The binder covered a mostly acidic patch on the CRISPR-associated endoribonuclease Cas2 from Chloroflexota, where the end of a helix turns through a short loop into a strand, with another helix alongside. Nobody measured binding here, so every structure and outcome below came from a model's predictions.

Target sequence: MRTLVIYDISHDGTRAKIADACLDYGLERLQQSAFIGELSPSQQRELFLKMRQRLGRHGANIQLFALDERAWASRRVIIRAEPMPVEDESQRVQKEASDGGEDSASY

Starting binder, a 91-residue helical minibinder: NKKILKKFGKVAKDVVKEFAKKIKKAKSLSRKQQRRFYREARRELRRRVRKLVKKNKKYRRIYRKYKDPLQRFIIRNLKRIFREHRKRKNQ

Predicted starting complex, target first:
């Protein structure tokens, strides 16, 4: 089942641990603080408990959604790139457009 | 610099190749083992990239921009390999 995880977590270390948990379950980063992929209902529960455990006592807002595939496939998207410094942009590793959260520390 | 991006891509391809061999040799893989392989593959990517970028600020900035596509490449390829492995074990 299509799974969306979104969160808002201020503490950098904890935010990284939550992102790692999502990646461990095979989700892909959709954008900053958002992950998408396919999980069974039991995997959804396991991931949510894992995120709760890693959160500890830090403040956060974490939400996990089970989406129908049609709902996901019909989503509307606007991606507008901000002006970028002069850099090489064409690359092989960018098979998937998507969302590039930045930096190692944050999201 | 196109050269460093090509090296990042090669590292990601090598990590996938090495972990694919481990998956293909496994007699059975649980969901827990699958999650461990994803985590270990991401760790190996970071370890090899650190050696490539070292203290070069430009290379580190480039890596941060492309980290997500590189991780996605690894996860998607390993996920496909896990799927094929499970079909074979279903006999």
């Amino acid at each position: 089942m299509r799974t969306l995880v979104i969160y808002d977590i201020s503490h950098d270390g904890t935010r990284a641990k939550i992102a790692d948990a999502c990646l461990d379950y095979g989700l892909e980063r959709l954008q900053q603080s958002a992950f998408i992929g396919e999980l069974s209902p039991s995997q959804q529960r396991e991931l949510f408990l894992k995120m709760r455990q890693r959160l500890g006592r830090h403040g956060a807002n974490i939400q996990l959604f089970a989406l129908d595939e049609r709902a996901w496939a019909s989503r509307r998207v606007i991606i507008r790139a901000e002006p970028m410094p002069v850099e090489d942009e064409s690359q092989r590793v960018q098979k998937e457009a998507s969302d590039g959260g930045e930096d190692s520390a944050s999201y | 610099n196109k050269k460093i991006l090509k090296k990042f891509g090669k590292v990601a391809k090598d990590v996938v190749k090495e972990f694919a061999k481990k998956i293909k040799k496994a007699k059975s893989l649980s969901r827990k083992q699958q999650r461990r392989f994803y985590r270990e593959a991401r760790r190996e990517l970071r370890r090899r990239v650190r050696k490539l970028v070292k203290k070069n600020k430009k290379y580190r900035r480039i890596y941060r921009k492309y980290k997500d596509p590189l991780q996605r490449f690894i996860i998607r390829n390993l996920k496909r390999i896990f799927r094929e492995h499970r079909k074979r074990k279903n006999q």

The binder met this surface with its second and third helices. Each variant was built on the best design so far, called the reference, and compared with it.

The first mutation was R35->E in helix 2, where the arginine lay against the target's D24 and Y25 and formed a salt bridge with E46. Predicted binding was far weaker, and the model could no longer place the binder with confidence. A carboxylate between D24 and E46 was probably repelled by both.

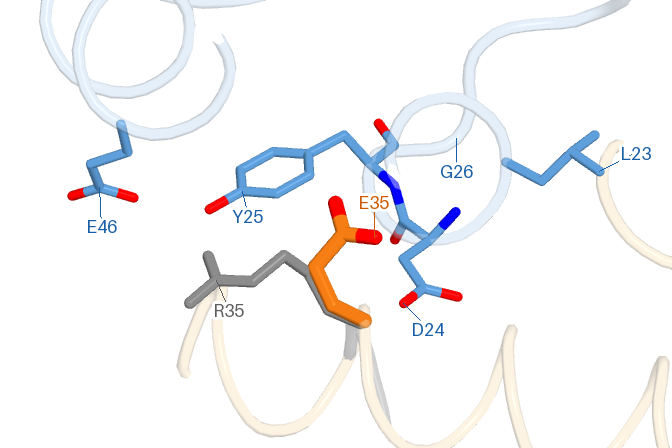
R35->E laid onto the earlier pose near D24, Y25 and E46, with the old side chain gray, the new one orange and target residues blue. In every panel, a dashed line is a polar contact in that particular model; some don't hold up in repeat predictions, and the text doesn't count them.

K2->Y changed a helix 1 lysine that had no lasting contact with the target. The variant ranked about the same. The binder moved somewhat, but the tyrosine found no partner either, so the starting design remained the reference.

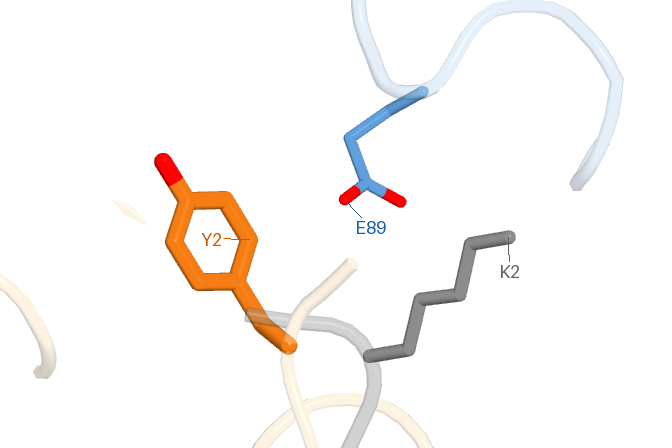
K2->Y near the target's E89, with the old binder laid onto the new pose.

I62->L swapped one hydrophobic isomer for another at a helix 3 position that did not engage the target. The modelled interface was essentially unchanged. Despite a shift in pose, the leucine also stayed out of contact.

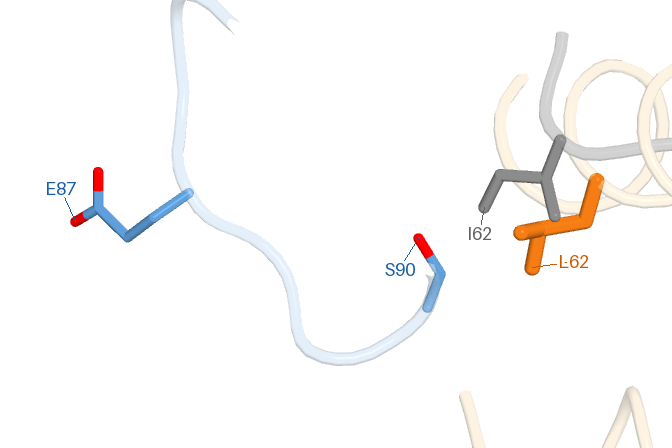
I62->L with the target's E87 and S90.

R42->A shortened a helix 2 arginine that formed salt bridges with the target's D20 and D24, hydrogen-bonded to the backbone of D20 and L23, and rested against L23. The result was a large predicted loss, with no reliable placement of the binder. A guanidinium group can serve carboxylates and backbone carbonyls at once, and a methyl group presumably replaced none of that.

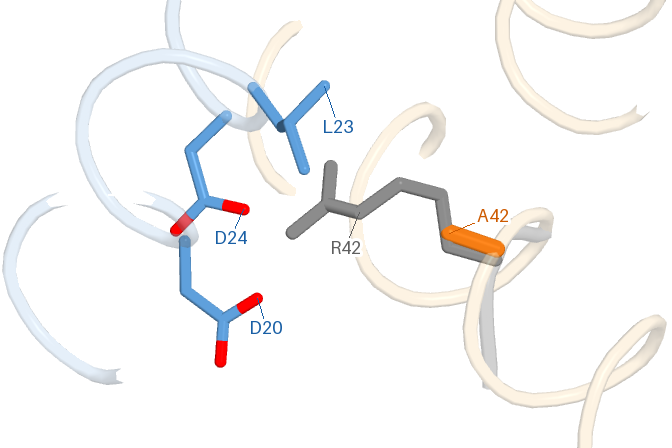
R42->A laid onto the earlier pose beside the target's D20, L23 and D24.

One variant combined R35->M, R61->E and R64->Y. R35 had its contacts with the target's D24, Y25 and E46, R61 had no steady partner, and R64 touched D103 in the target's tail. It ranked worse. Methionine stayed against D24 and Y25 without the salt bridge, E61 and Y64 engaged nothing, and the binder's K79 settled against G26 in an altered pose. Removing so much positive charge opposite an acidic target may have hurt, but no single mutation could be blamed.

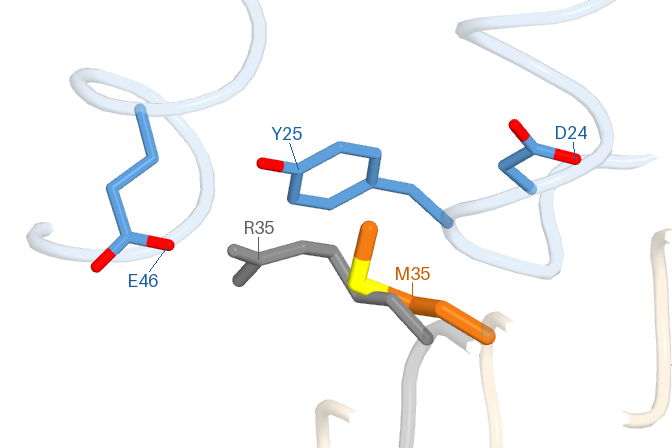
R35->M with the target's D24, Y25 and E46.

R31->F replaced a helix 2 arginine that leaned on the target's Q43. The modelled interface improved, and this became the reference. The phenylalanine kept Q43 and reached Y25 as well, while the binder adjusted and K79 came to lie against G26. The arginine had made no salt bridge here, so a ring able to cover the nonpolar surface of Y25 was probably the better use of the position.

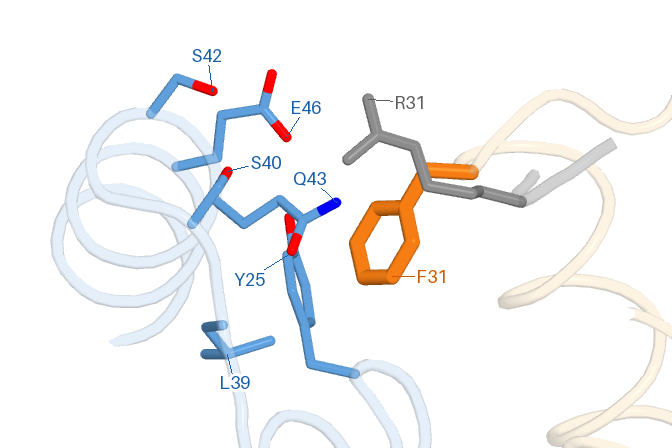
R31->F among the target's Y25, L39, Q43 and neighbouring residues.

On the F31 background, R80->K altered a helix 3 residue with no stable target contact. There was no clear predicted gain or loss. The lysine kept the charge and stayed clear of the target, although the binder's Y38 picked up D24 as the pose moved.

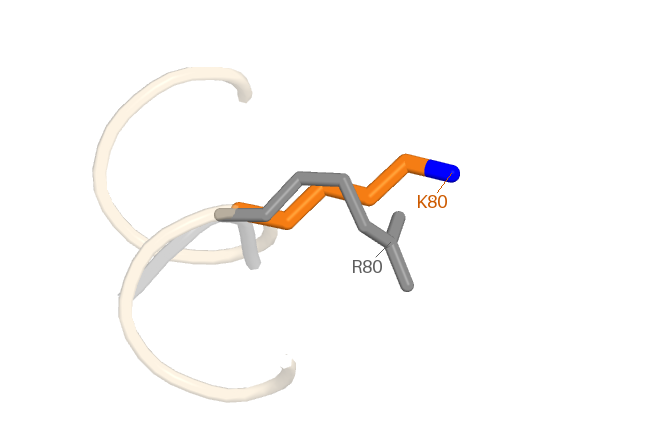
R80->K, with no target residue close enough to draw.

R61->Y put an aromatic ring at another helix 3 position that had been free of the target. It ranked level with the reference. The tyrosine did hydrogen-bond to the target's E89 and touch V93, but these contacts lay outside the main patch and apparently added little. It was not kept.

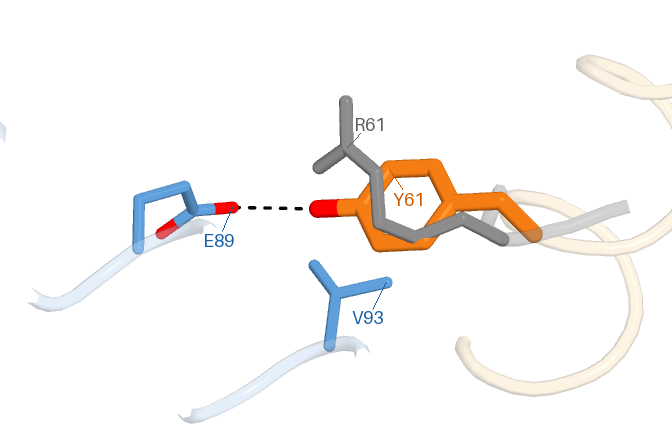
R61->Y with the target's E89 and V93.

The binder's R50, in helix 2 and without a regular partner, was tested with R50->K. Predicted binding stayed about the same. The pose changed somewhat, and the lysine was no more involved than the arginine had been.

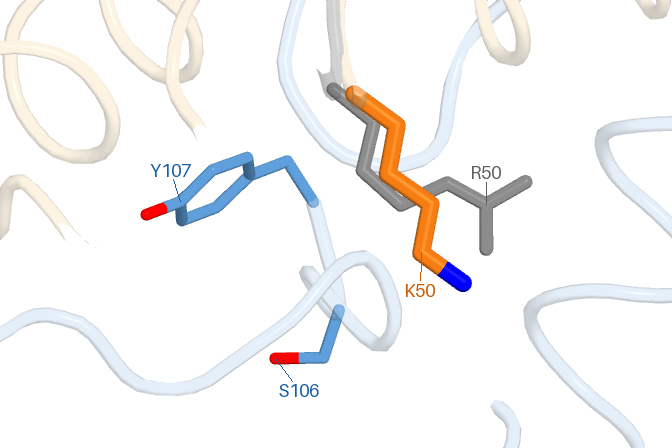
R50->K near the target's S106 and Y107.

R42->S placed a small polar residue where the arginine paired with the target's D20 and D24 and lay along L23. The modelled interface deteriorated sharply, leaving no trustworthy pose. Serine can hydrogen-bond, but like alanine it is short and uncharged, which suggested that the site needed reach, positive charge or both.

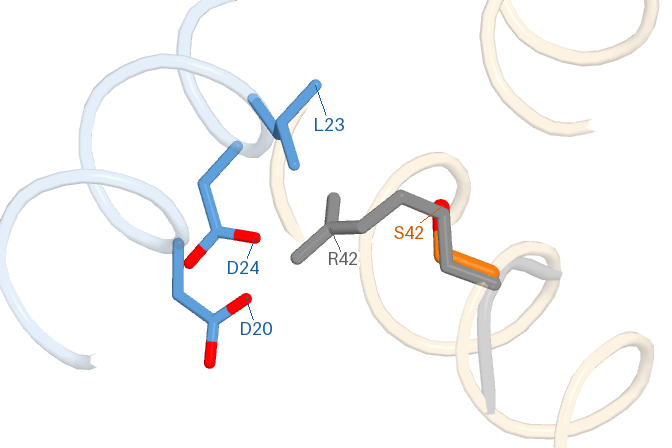
R42->S laid onto the earlier pose by the target's D20, L23 and D24.

R42->N, R46->Q and D68->E were made together. R42 held the target's D20, L23 and D24, R46 had no persistent contact, and D68 in helix 3 formed a salt bridge with the target's R29. This variant ranked far worse, and the model settled on no convincing complex. Losing R42 could have been enough, given the alanine and serine results, so little could be concluded about the other two mutations.

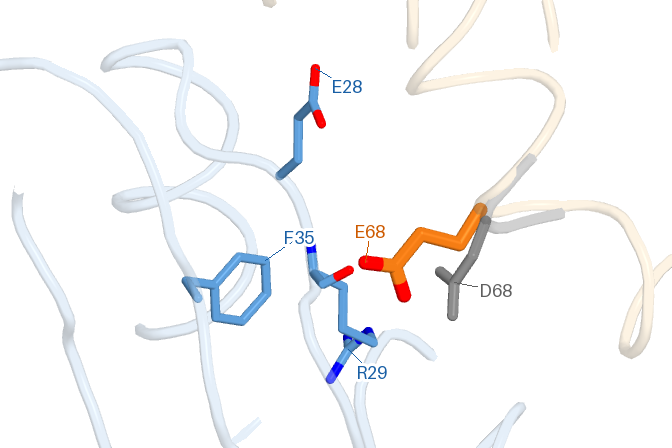
D68->E laid onto the earlier pose with the target's E28, R29 and F35.

K79->N changed a helix 3 lysine that touched the target's G26 and hydrogen-bonded to its backbone. Predicted binding was stronger, and N79 joined F31 in the reference. The asparagine kept the backbone hydrogen bond while the binder reseated: Y38 gained the target's D24 and Y25, I75 gained E28, and R35 left D24. A shorter hydrogen-bonding side chain may have let the helices sit more snugly around the glycine loop, though the contacts did not establish that.

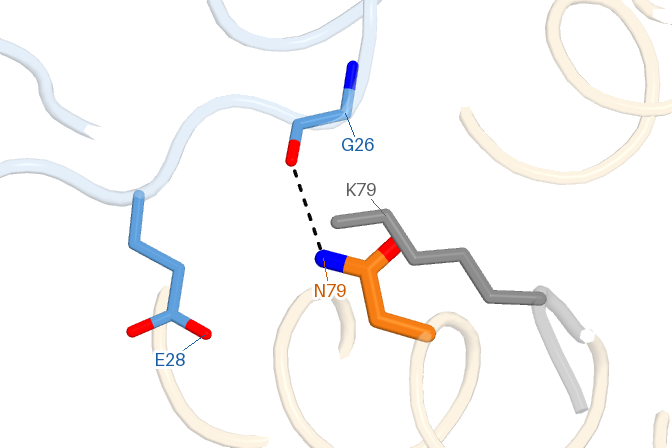
K79->N beside the target's G26 and E28.

I75->Q made a polar residue of the helix 3 isoleucine that covered the target's L23, G26 and E28. The ranking hardly moved. Glutamine still touched L23 and E28 and added hydrogen bonds to the backbone of L23 and L27. In the adjusted pose, R35 regained D24 and hydrogen-bonded to Y25, R39 formed a salt bridge with D24, and Y38 lost Y25. Polar contacts seemed to substitute evenly for nonpolar ones, and I75 stayed.

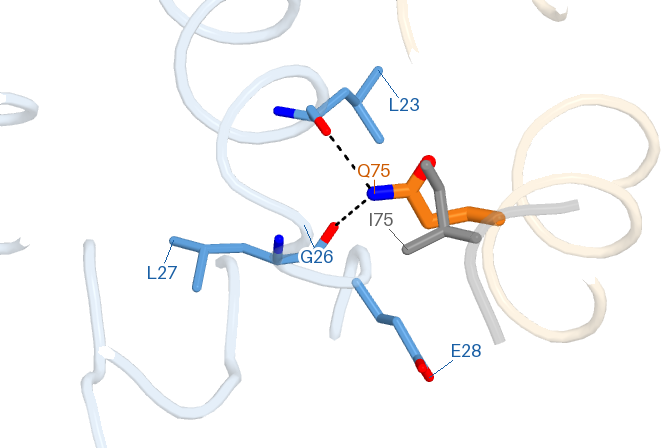
I75->Q with the target's L23, G26, L27 and E28.

Y38->N removed a helix 2 ring that spread over the target's D24, Y25 and G26. The modelled interface came out about equal. Asparagine touched only D24, hydrogen-bonding to its backbone. R35 and R39 made the same new contacts as in the previous variant, while I75 lost E28. These gains may have offset the missing ring, and the reference kept its tyrosine.

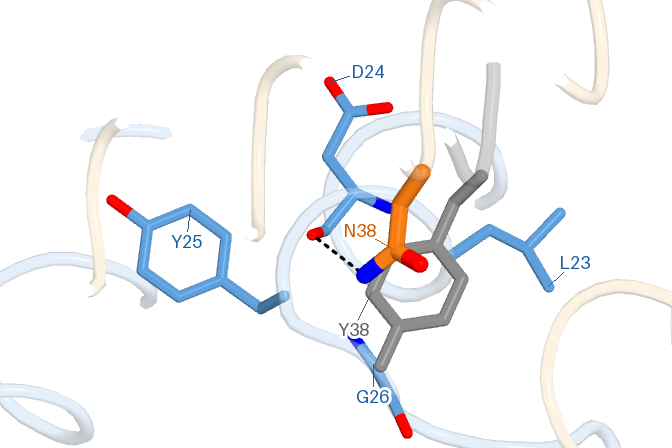
Y38->N facing the target's L23, D24, Y25 and G26.

K2->R returned to the helix 1 lysine, which still had no consistent partner. Predicted binding was much as before. The arginine stayed unengaged too, and the only gain as the pose moved was R35 touching the target's D24.

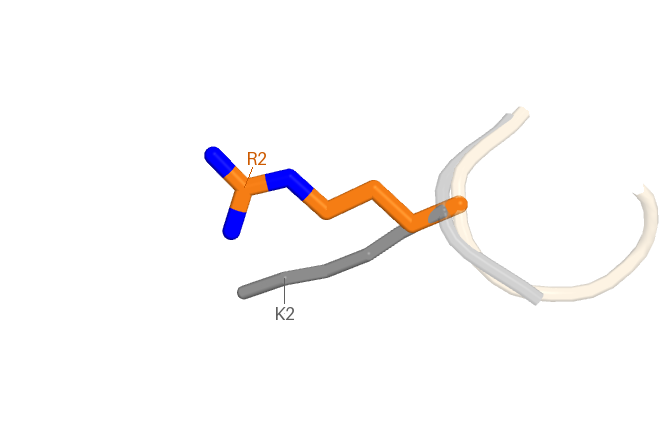
K2->R, with no target residue within drawing distance.

R35->M was then tried alone. By now the arginine lay against the target's Y25 and paired with E46, but also sat near the like charge of the target's K50. The variant ranked about even. Methionine contacted D24 and Y25, and the binder's K2 reached V86 in a shifted pose. Giving up the salt bridge may have been balanced by relief from K50. That cast suspicion on R61->E and R64->Y in the earlier triple mutant, although the background had since changed.

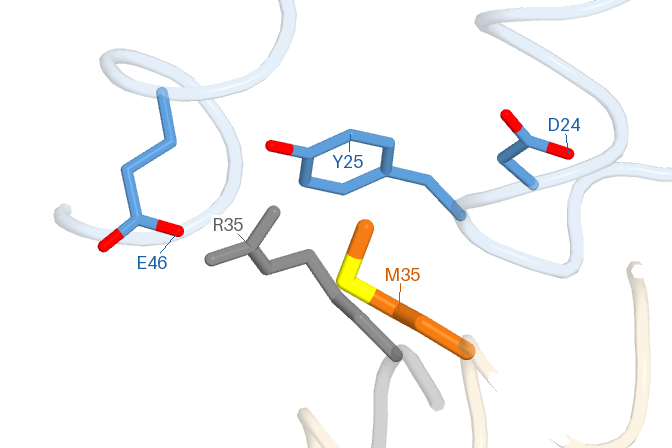
R35->M as a single mutation, with the target's D24, Y25 and E46.

R35->Q offered a neutral amide in place of the same arginine, with its Y25 contact and E46 salt bridge. The predicted effect was again negligible, and R35 was retained. The binder moved somewhat and glutamine held only Y25. With both neutral replacements tolerated, the earlier glutamate result looked more like the cost of negative charge than of a missing salt bridge.

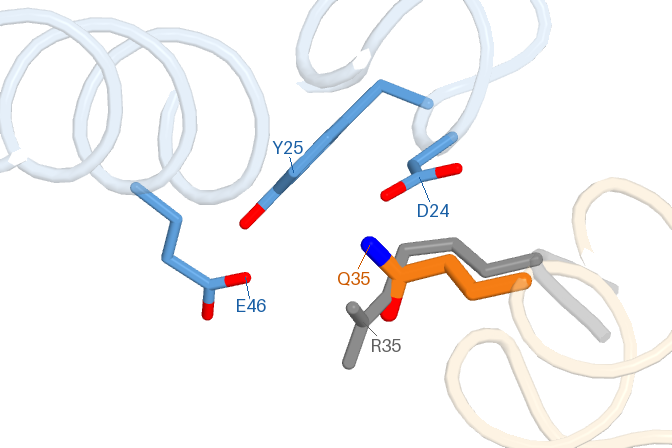
R35->Q next to the target's D24, Y25 and E46.

R60->W added bulk at a helix 3 position that had no steady hold on the target. It ranked neither better nor worse. The tryptophan found nothing to bind, though R39 formed a salt bridge with the target's D24 as the binder shifted.

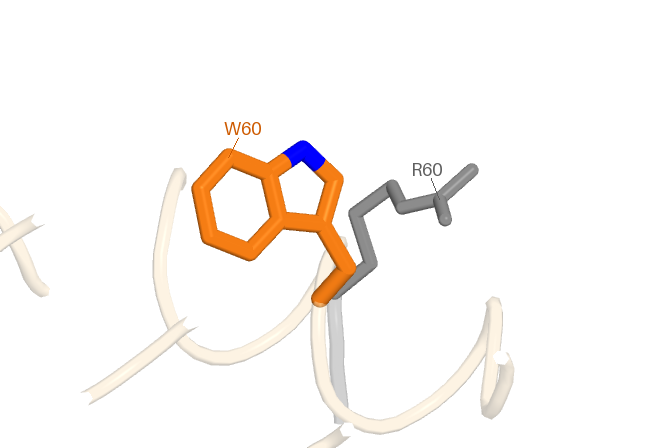
R60->W, with the old binder laid onto the new pose and no target residue near enough to draw.

R72->N, F73->Q and R76->V came together in helix 3. R72 only grazed the target's E28 and R29, F73 was out of contact, and R76 lay against E28 in a salt bridge. The variant brought a predicted gain and became the reference. N72 sat against E28 and R29 and hydrogen-bonded to the backbone of R29, V76 kept touching E28, and Q73 made no contact. In the new pose N79 gained a hydrogen bond to E28, while I75 lost that residue. Shorter side chains may have fitted the strand more closely, but the credit could not be divided among the mutations.

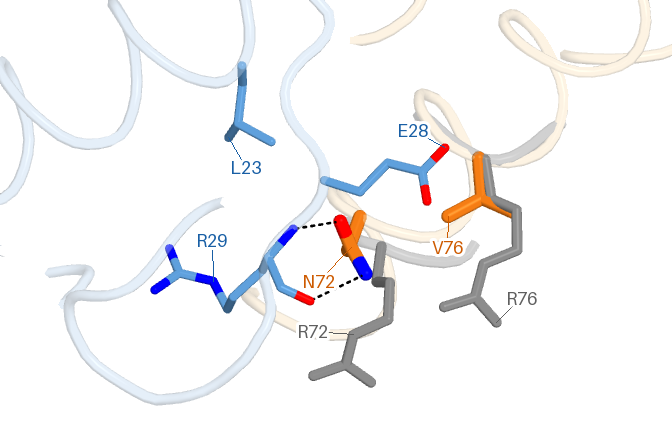
R72->N and R76->V with the target's L23, E28 and R29.

That design was the best overall, carrying R31->F, R72->N, F73->Q, R76->V and K79->N. It ranked far better than the start, with a confidently modelled interface.

Final sequence: NKKILKKFGKVAKDVVKEFAKKIKKAKSLSFKQQRRFYREARRELRRRVRKLVKKNKKYRRIYRKYKDPLQNQIIVNLNRIFREHRKRKNQ

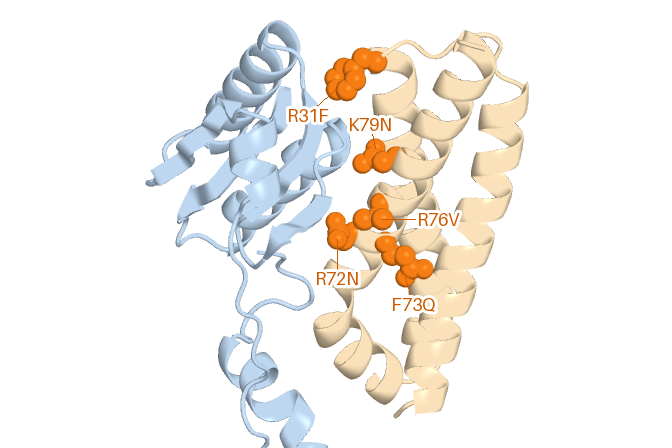
The whole final complex, with the target pale blue, the binder pale orange and the side chains that differ from the start as orange spheres.

Taken together, the predictions favored an arginine at binder position 42, facing the target's D20, L23 and D24; every variant without it lost a dependable pose. They favored phenylalanine over arginine at 31, where the ring ended up against the target's Y25, L39 and Q43. Position 35 accepted arginine, methionine or glutamine beside Y25, but acid there was to be avoided. Positions 38 and 75 lined the target's L23 to G26 stretch and took either the original tyrosine and isoleucine or an amide able to bond to the backbone, while R39 stayed against D24.

Along the target's loop and strand, the predictions favored compact side chains: asparagine at 79 for the G26 backbone and, as part of a joint change, asparagine at 72 and valine at 76 against E28 and R29. D68 kept its salt bridge to R29 and also reached S106 and Y107, though it was never tested alone. Single mutations away from this patch brought no predicted benefit, and the acidic surface did not call for positive charge everywhere: the best design kept R42 while shedding basic residues at 31, 72, 76 and 79.